A methionine with two glycines on one side and another on the other marks this site on a DUF3575 domain-containing protein from a Gemmatimonadota bacterium. Glycine has no side chain, so this stretch of β-strand leaves room for a partner to come close to the backbone.

The target: MALAAGVLAAPGASAQTAPQGVTELSAGAALAWSHRDLYAVELGAGRRSGQARLALAAAGGRLSDGWGGRVEARGQFVLLPFARVGLGWYGGMGAAWMGGAGQRGAVYLTALTGVEHAPGRPRGWFVEVGVGGGVRVSAGMRWRNFPNWWPQ

The starting design, a 91-residue helical minibinder: QIPPPIRGALRFFKFFFVFFLDLADDDDDDDDDVDDFIDEAFDATVLVVIFFFLPAALYYSPSERELIIDEIKKFLSEIYSIYLEKKERRR

Here is the predicted structure of the unmutated complex.
Amino acid sequence: MALAAGVLAAPGASAQTAPQGVTELSAGAALAWSHRDLYAVELGAGRRSGQARLALAAAGGRLSDGWGGRVEARGQFVLLPFARVGLGWYGGMGAAWMGGAGQRGAVYLTALTGVEHAPGRPRGWFVEVGVGGGVRVSAGMRWRNFPNWWPQ
Amino acid sequence: QIPPPIRGALRFFKFFFVFFLDLADDDDDDDDDVDDFIDEAFDATVLVVIFFFLPAALYYSPSERELIIDEIKKFLSEIYSIYLEKKERRR
């Protein structure tokens, strides 16, 4: 079976301090369904300090009857922000606007939870579910800008 | 004695809840949409507790978990009190 569970820390990282701020970008797909279904590409940007993250996400794509878009501001808390293996769970709250052709947009509040791969590494996938004004599922990749001294 | 990350998270989400309620106060209408917004903010906060804070407590030792659950109860009581106060003012 599996040998010793290794924490694969890079050499020279034995006396680490946590990075003060990490800028993140994300790209992926979003599905949102309520009265109308949205199939979209989602792009996001965020900044986190320790466990707290503020993020903005914009999605554009297809409603069931035309073009649609969604913008969301999210406040998130990442439980294991510097884990280099495994999954990092996070939760958050947000405010979203969704609109499209032939309709006026509305703002609504959301709650979200998700997992992301290895939040302490420069790249990782994510899967996220949000509720509020309907249900949203997003998945994609997240790119994280750590200082050069942080193990890659 | 509760883990600092959990205390920080509770303060973080309390701040967002209060911030959303303050936004509702900036619209000084008797609009039913404002009442729905206040309800949405409360519901979103409860969902964060259910889907984030309760599972997160499972990462901690049984003694720490008990402390975390007690703090979550206090948090929910505070949020509910603020929610009720906001609803009373709009009557």

The binder's first helix lies across the target's Gly75, Phe77 and that methionine, Met93. Its second runs from the target's Leu109 toward Trp89 and Leu79. Every structure and outcome here is computed, so effects on binding are plausible estimates, not measurements. Each trial alters the running best, initially the starting design, and is compared with it.

## Trial 1: Pro5 and Tyr59

P5Y+Y59N underperforms in silico. The binder's Pro5 only grazes the target's Gln51 and Phe77, while its Tyr59 rests on the target's Leu79. The variant cannot be placed reliably. Losing the ring at 59 may remove useful packing, but the new bulk at 5 could also be responsible.

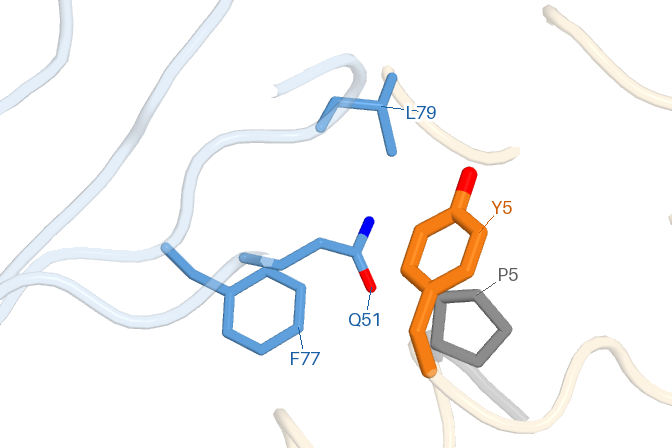
P5Y, overlaid on the earlier pose near target Gln51, Phe77 and Leu79, with the old side chain gray, the new one orange and target residues blue. Throughout, dashed lines are the polar contacts of just the one model drawn; the description keeps to bonds found in a majority of the models.

## Trial 2: Phe20, Thr45 and Phe52

Predicted affinity decreases with F20A+T45Q+F52L. Beforehand, the binder's Phe20 covers target Met93 and Leu109, its Phe52 lies on target Tyr90 and Gly91, and its Thr45 skims Met93. No dependable pose emerges afterward. Giving up both rings plausibly sacrifices nonpolar contact.

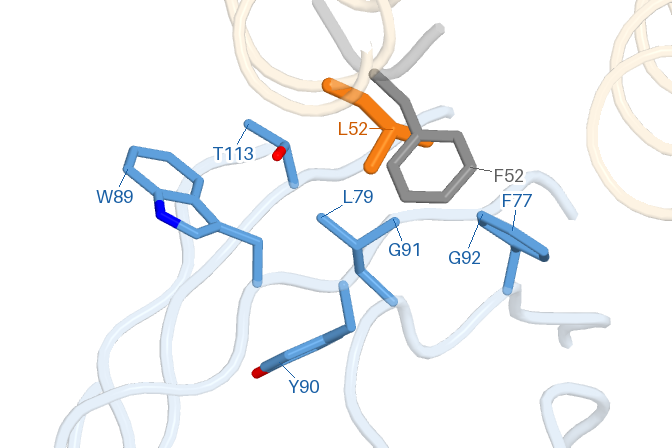
F52L among target Phe77, Trp89, Tyr90 and Gly91.

## Trial 3: Ala44

A44V is predicted to strengthen binding greatly. Alanine at this point on the second helix scarcely reaches target Met93, Thr110 and Ala111, whereas valine sits against Leu109 and Thr110. Nearby, the binder's Glu40, Val48 and Phe51 pick up target Tyr108, Ala111 and Val131, respectively. The added methyl groups seem to fill a gap and settle the helix. This becomes the running best.

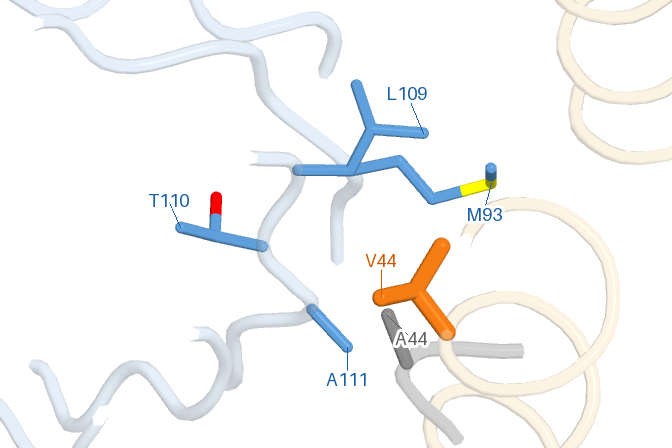
A44V beside target Met93, Leu109, Thr110 and Ala111.

## Trial 4: Phe13 and Ala56

With F13V+A56K, the modelled interface deteriorates sharply. The binder's Phe13 spans target Phe77, Gly91, Gly92 and Met93, and its Ala56 just brushes target Leu79 and Trp89. The variant's position is uncertain. Valine may be too short to reach the glycines, and lysine brings charge to a greasy patch.

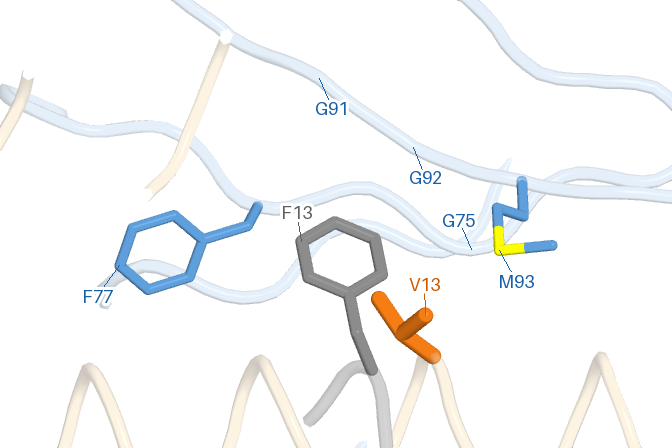
F13V facing target Phe77, Gly91, Gly92 and Met93.

## Trial 5: Phe13 and Val48

F13W+V48Y is predicted to be strongly deleterious. Both the binder's Phe13 and its Val48 touch target Met93, and Val48 also meets Ala111. Enlarging them leaves no trustworthy pose, perhaps because one or both new rings crowd the space around the methionine.

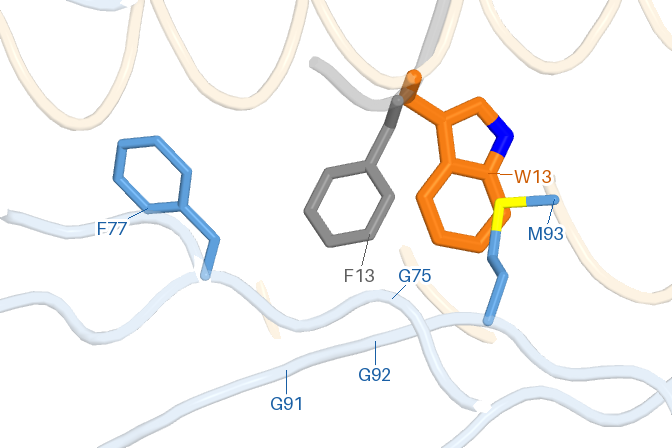
F13W, overlaid on the earlier pose by target Phe77, Gly91, Gly92 and Met93.

## Trial 6: Phe51 and Tyr59

F51A+Y59R is predicted to weaken binding. Alanine at binder position 51 still touches target Thr113 but loses Val131 and a backbone hydrogen bond to Thr113. Arginine at 59 meets target Trp89, as tyrosine does in the running best. Either the lost contacts or the new charge could explain the decline.

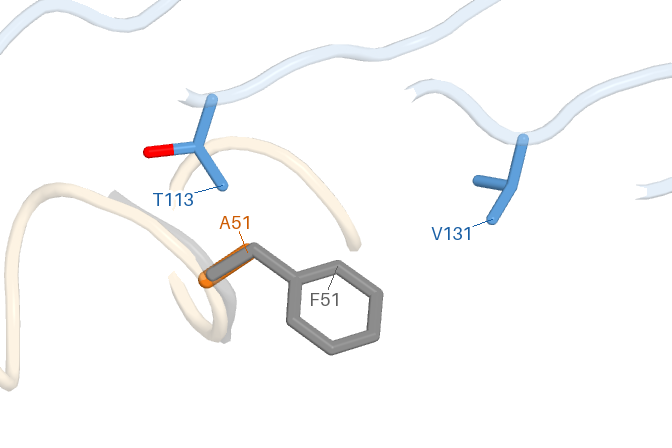
F51A near target Thr113 and Val131.

## Trial 7: Val44, Val48 and Tyr59

Predicted affinity decreases steeply for V44A+V48A+Y59R, and no clear pose remains. The binder gives up valines that lie on target Leu109, Thr110, Met93 and Ala111, plus the ring against Trp89. Undoing A44V probably contributes, given trial 3.

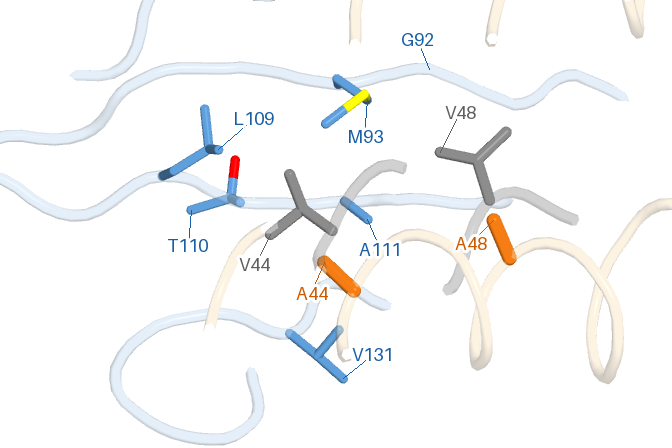
V44A and V48A opposite target Met93, Leu109, Thr110 and Ala111.

## Trial 8: Phe13, Glu40 and Tyr59

F13L+E40G+Y59W underperforms badly in silico. The binder's Leu13 keeps target Phe77 and Met93 but misses Gly91 and Gly92. Glycine at 40 gives up packing on target Tyr108 and a hydrogen bond to the Leu109 backbone, and may also loosen the helix. Tryptophan at 59 stays on target Trp89. New contacts near the binder's N-terminus apparently cannot compensate.

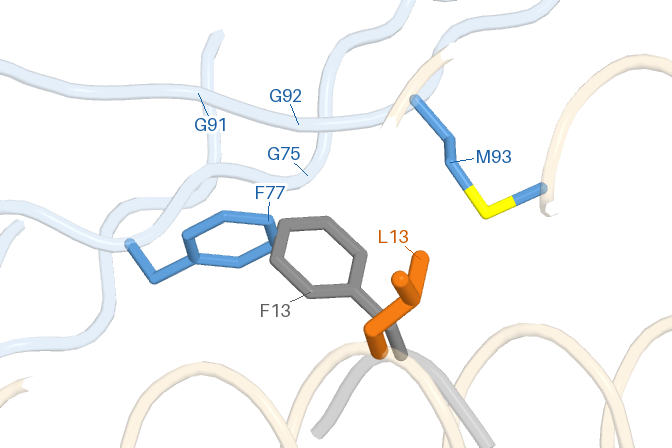
F13L by target Phe77, Gly91, Gly92 and Met93.

## Trial 9: Gly8 and Phe12

The modelled interface improves with G8A+F12Y. The binder's Ala8 presses on target Phe77, which glycine hardly reached, and alanine also suits a helix better. Its Tyr12 retains phenylalanine's packing on target Ala52, Gly75, Gln76 and Phe77, adding hydrogen bonds to the backbone of Arg53 and Gln76. Either change could help, and both are carried forward.

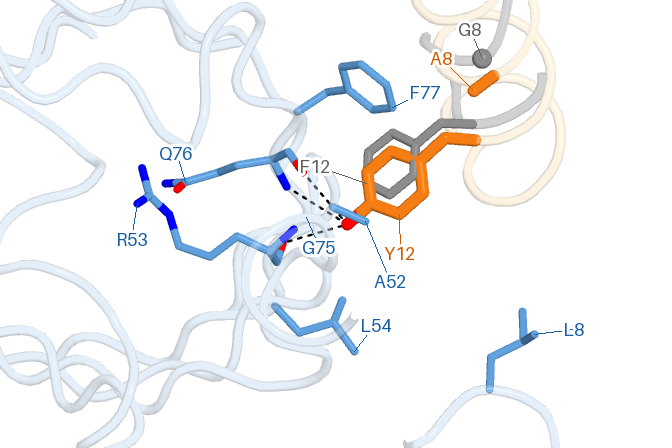
F12Y and G8A near target Ala52, Arg53, Gln76 and Phe77.

## Trial 10: Ala9 and Phe52

A9S+F52Y is predicted to weaken binding considerably. Serine at binder position 9 still meets target Phe77. Tyrosine at 52 stays on target Tyr90 and Gly91 but trades packing against Phe77 for a hydrogen bond to its backbone. Burying hydroxyls here may cost more than that bond repays.

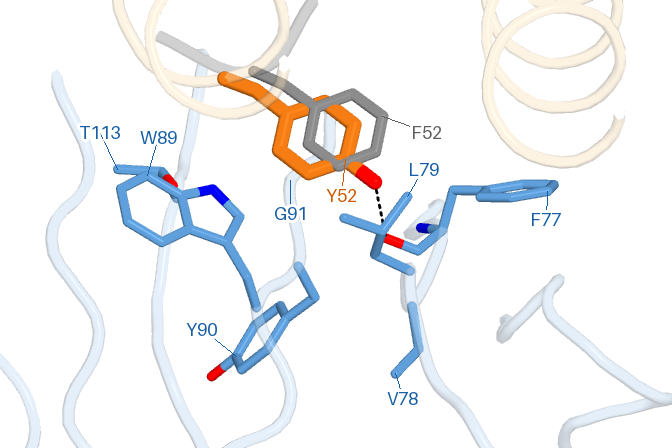
F52Y among target Phe77, Trp89, Tyr90 and Gly91.

## Trial 11: Ile2 and Val44

I2L+V44A is predicted to be deleterious. Binder position 2, in a loop, makes no lasting contact either way. Shrinking 44 reduces firm packing on target Leu109, Thr110 and Ala111 to a light touch, and the binder's Phe51 leaves target Val131. This mirrors trial 3, making V44A the likely cause.

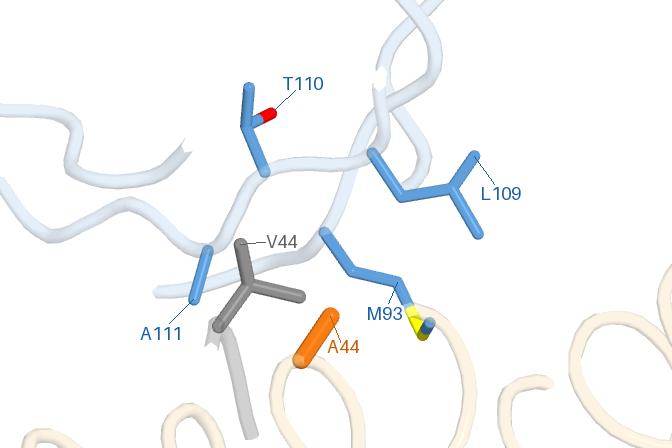
V44A beside target Met93, Leu109, Thr110 and Ala111.

## Trial 12: Phe37 and Glu40

Under F37V+E40W, the modelled interface deteriorates markedly. Valine at binder position 37 loses target Leu109. Tryptophan at 40 still hydrogen-bonds to the Leu109 backbone, but packs against target Val131 and Gly132 instead of Tyr108 and Leu109. The binder shifts, and its Ala8 comes off target Phe77, suggesting that the disturbance spreads to the first helix.

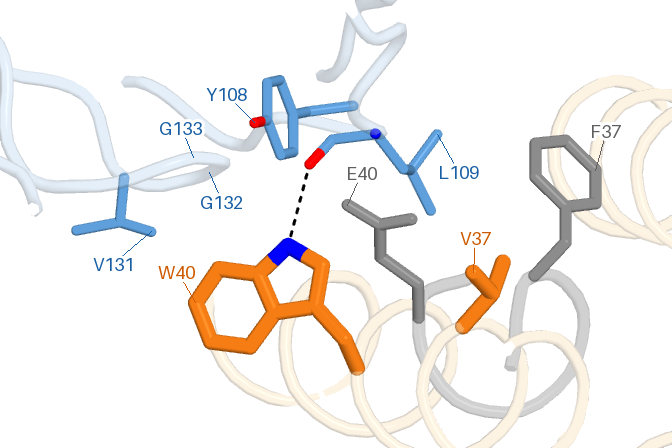
E40W and F37V around target Tyr108, Leu109, Val131 and Gly132.

## Trial 13: Tyr12, Phe16 and Phe51

Y12F+F16L+F51G outperforms the running best in silico and replaces it. The binder's restored Phe12 keeps its packing without tyrosine's hydrogen bonds, so those look dispensable. Its Leu16 stays on target Gly75 and exchanges Leu54 for Met93. Glycine at 51 gives up packing on target Thr113 and Val131 but makes a backbone hydrogen bond to Thr113. Smaller residues may let the helices sit closer, though no change is tested alone.

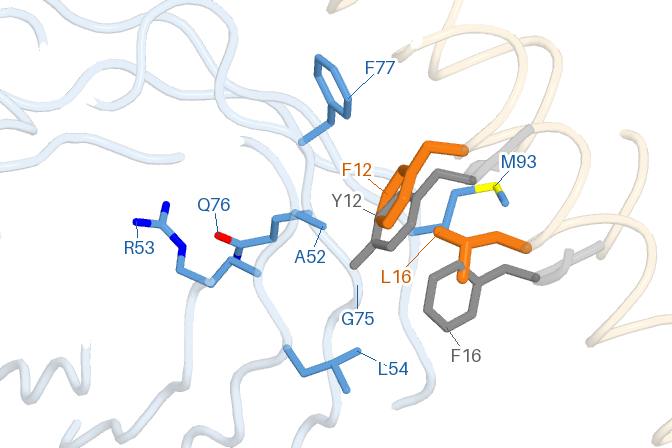
Y12F and F16L near target Leu54, Gly75, Phe77 and Met93.

## Trial 14: Phe42 and Leu76

Predicted affinity decreases with F42V+L76P. Neither binder position steadily touches the target before or after, and contacts elsewhere actually grow, so they do not explain the result. Proline might destabilize the binder's third helix.

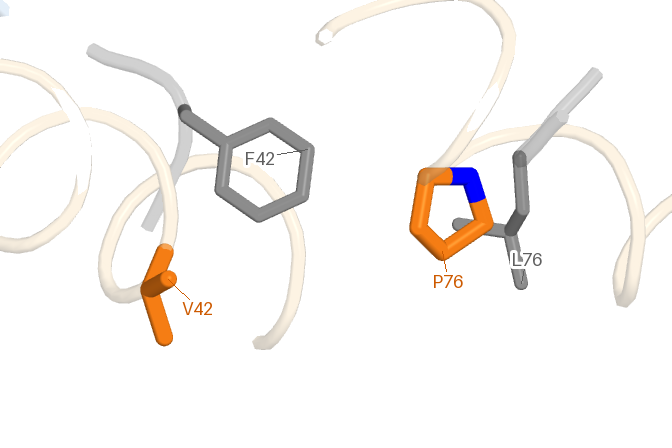
F42V and L76P, with the old binder overlaid on the new pose and no target residue close enough to draw.

## Trial 15: Gln1, Leu47 and Val48

Q1S+L47I+V48A is predicted to be neutral and is not kept. Binder position 1 stays clear of the target, while Ile47 and Ala48 each add target Ala111 to existing contacts with Val131 and Met93, respectively. The binder's Phe13 slips off target Phe77 and its Val44 off Ala111, so gains and losses may cancel.

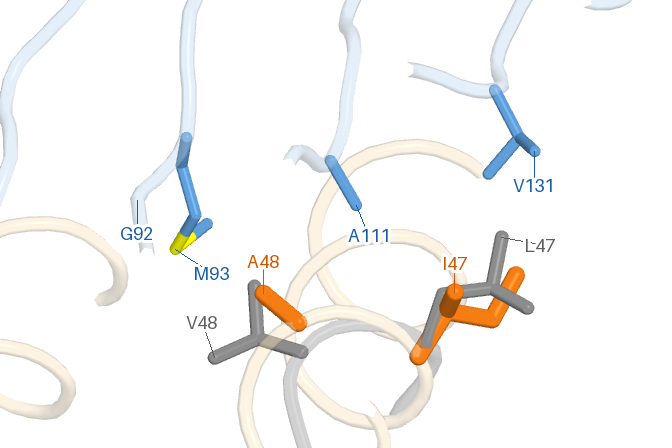
V48A and L47I by target Met93, Ala111 and Val131.

## Trial 16: Leu10 and Val48

Predicted affinity increases with L10F+V48A, and both changes are kept. Binder position 10 has no stable target contact in either form. Its Ala48 again adds target Ala111 to Met93, with the same losses at Phe13 and Val44 as before. The binder's Thr45, Phe52 and Tyr59 gain target Met93, Trp89 and Leu79, respectively. The second helix may nestle closer, but V48A also appears in a neutral variant and a much poorer one, so it cannot take sole credit.

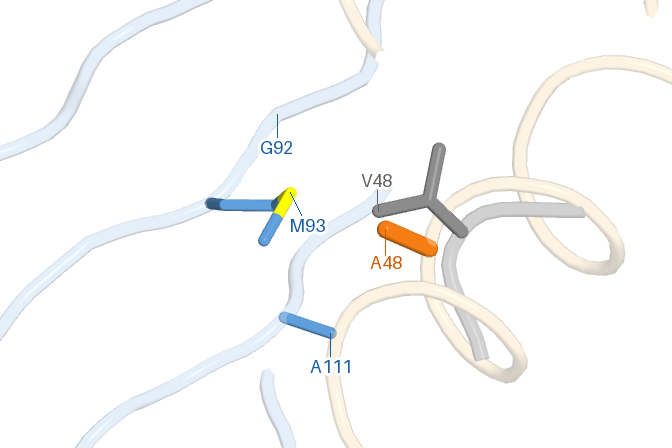
V48A opposite target Gly92, Met93 and Ala111.

## Trial 17: Leu58

L58E leaves predicted affinity essentially unchanged and is not adopted. Neither side chain makes sustained contact with the target, which probably explains why the charge is tolerated.

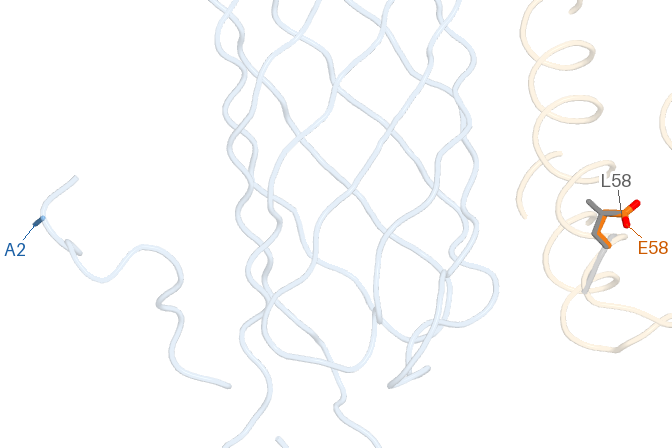
L58E with target Ala2.

## What the target wants

The overall best is the design from trial 16, carrying G8A+L10F+F16L+A44V+V48A+F51G. It far outperforms the start in silico, and its interface is confidently predicted.

Its sequence: QIPPPIRAAFRFFKFLFVFFLDLADDDDDDDDDVDDFIDEAFDVTVLAVIGFFLPAALYYSPSERELIIDEIKKFLSEIYSIYLEKKERRR

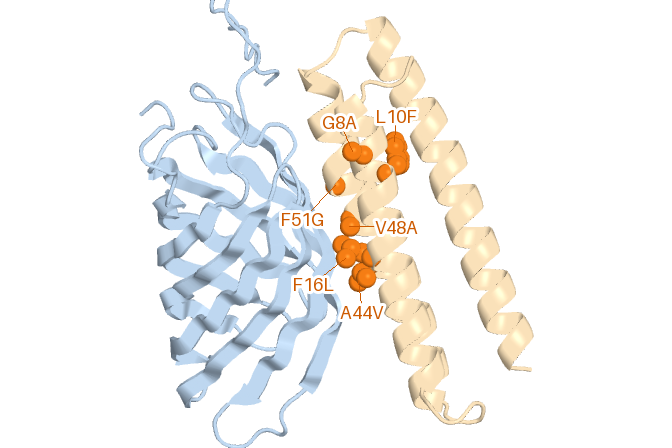
The final complex, with the target pale blue, the binder pale orange and side chains that differ from the start as orange spheres.

The predictions favor a largely nonpolar face, with rings lying over the target's glycines. That means phenylalanine at binder positions 12 (on target Gly75 and Phe77), 13 (on Gly91 through Met93) and 52 (on Tyr90 and Gly91). The binder's Phe20 and Phe37 cover target Leu109, its Glu40 hydrogen-bonds to that residue's backbone, and its Tyr59 reaches target Leu79 and Trp89.

Between the rings, the predictions favor compact side chains. Valine at binder position 44, against target Leu109 and Thr110, has the clearest support. Alanine at 8 and 48, leucine at 16 and glycine at 51 also fit, though each arrived with other changes.

The modelled results argue against shrinking Val44. More tentatively, since these changes came in groups, they discourage replacing the binder's Phe13, Glu40, Phe52 or Tyr59, putting a large ring at 48, burying hydroxyls against target Phe77, or placing proline in the third helix.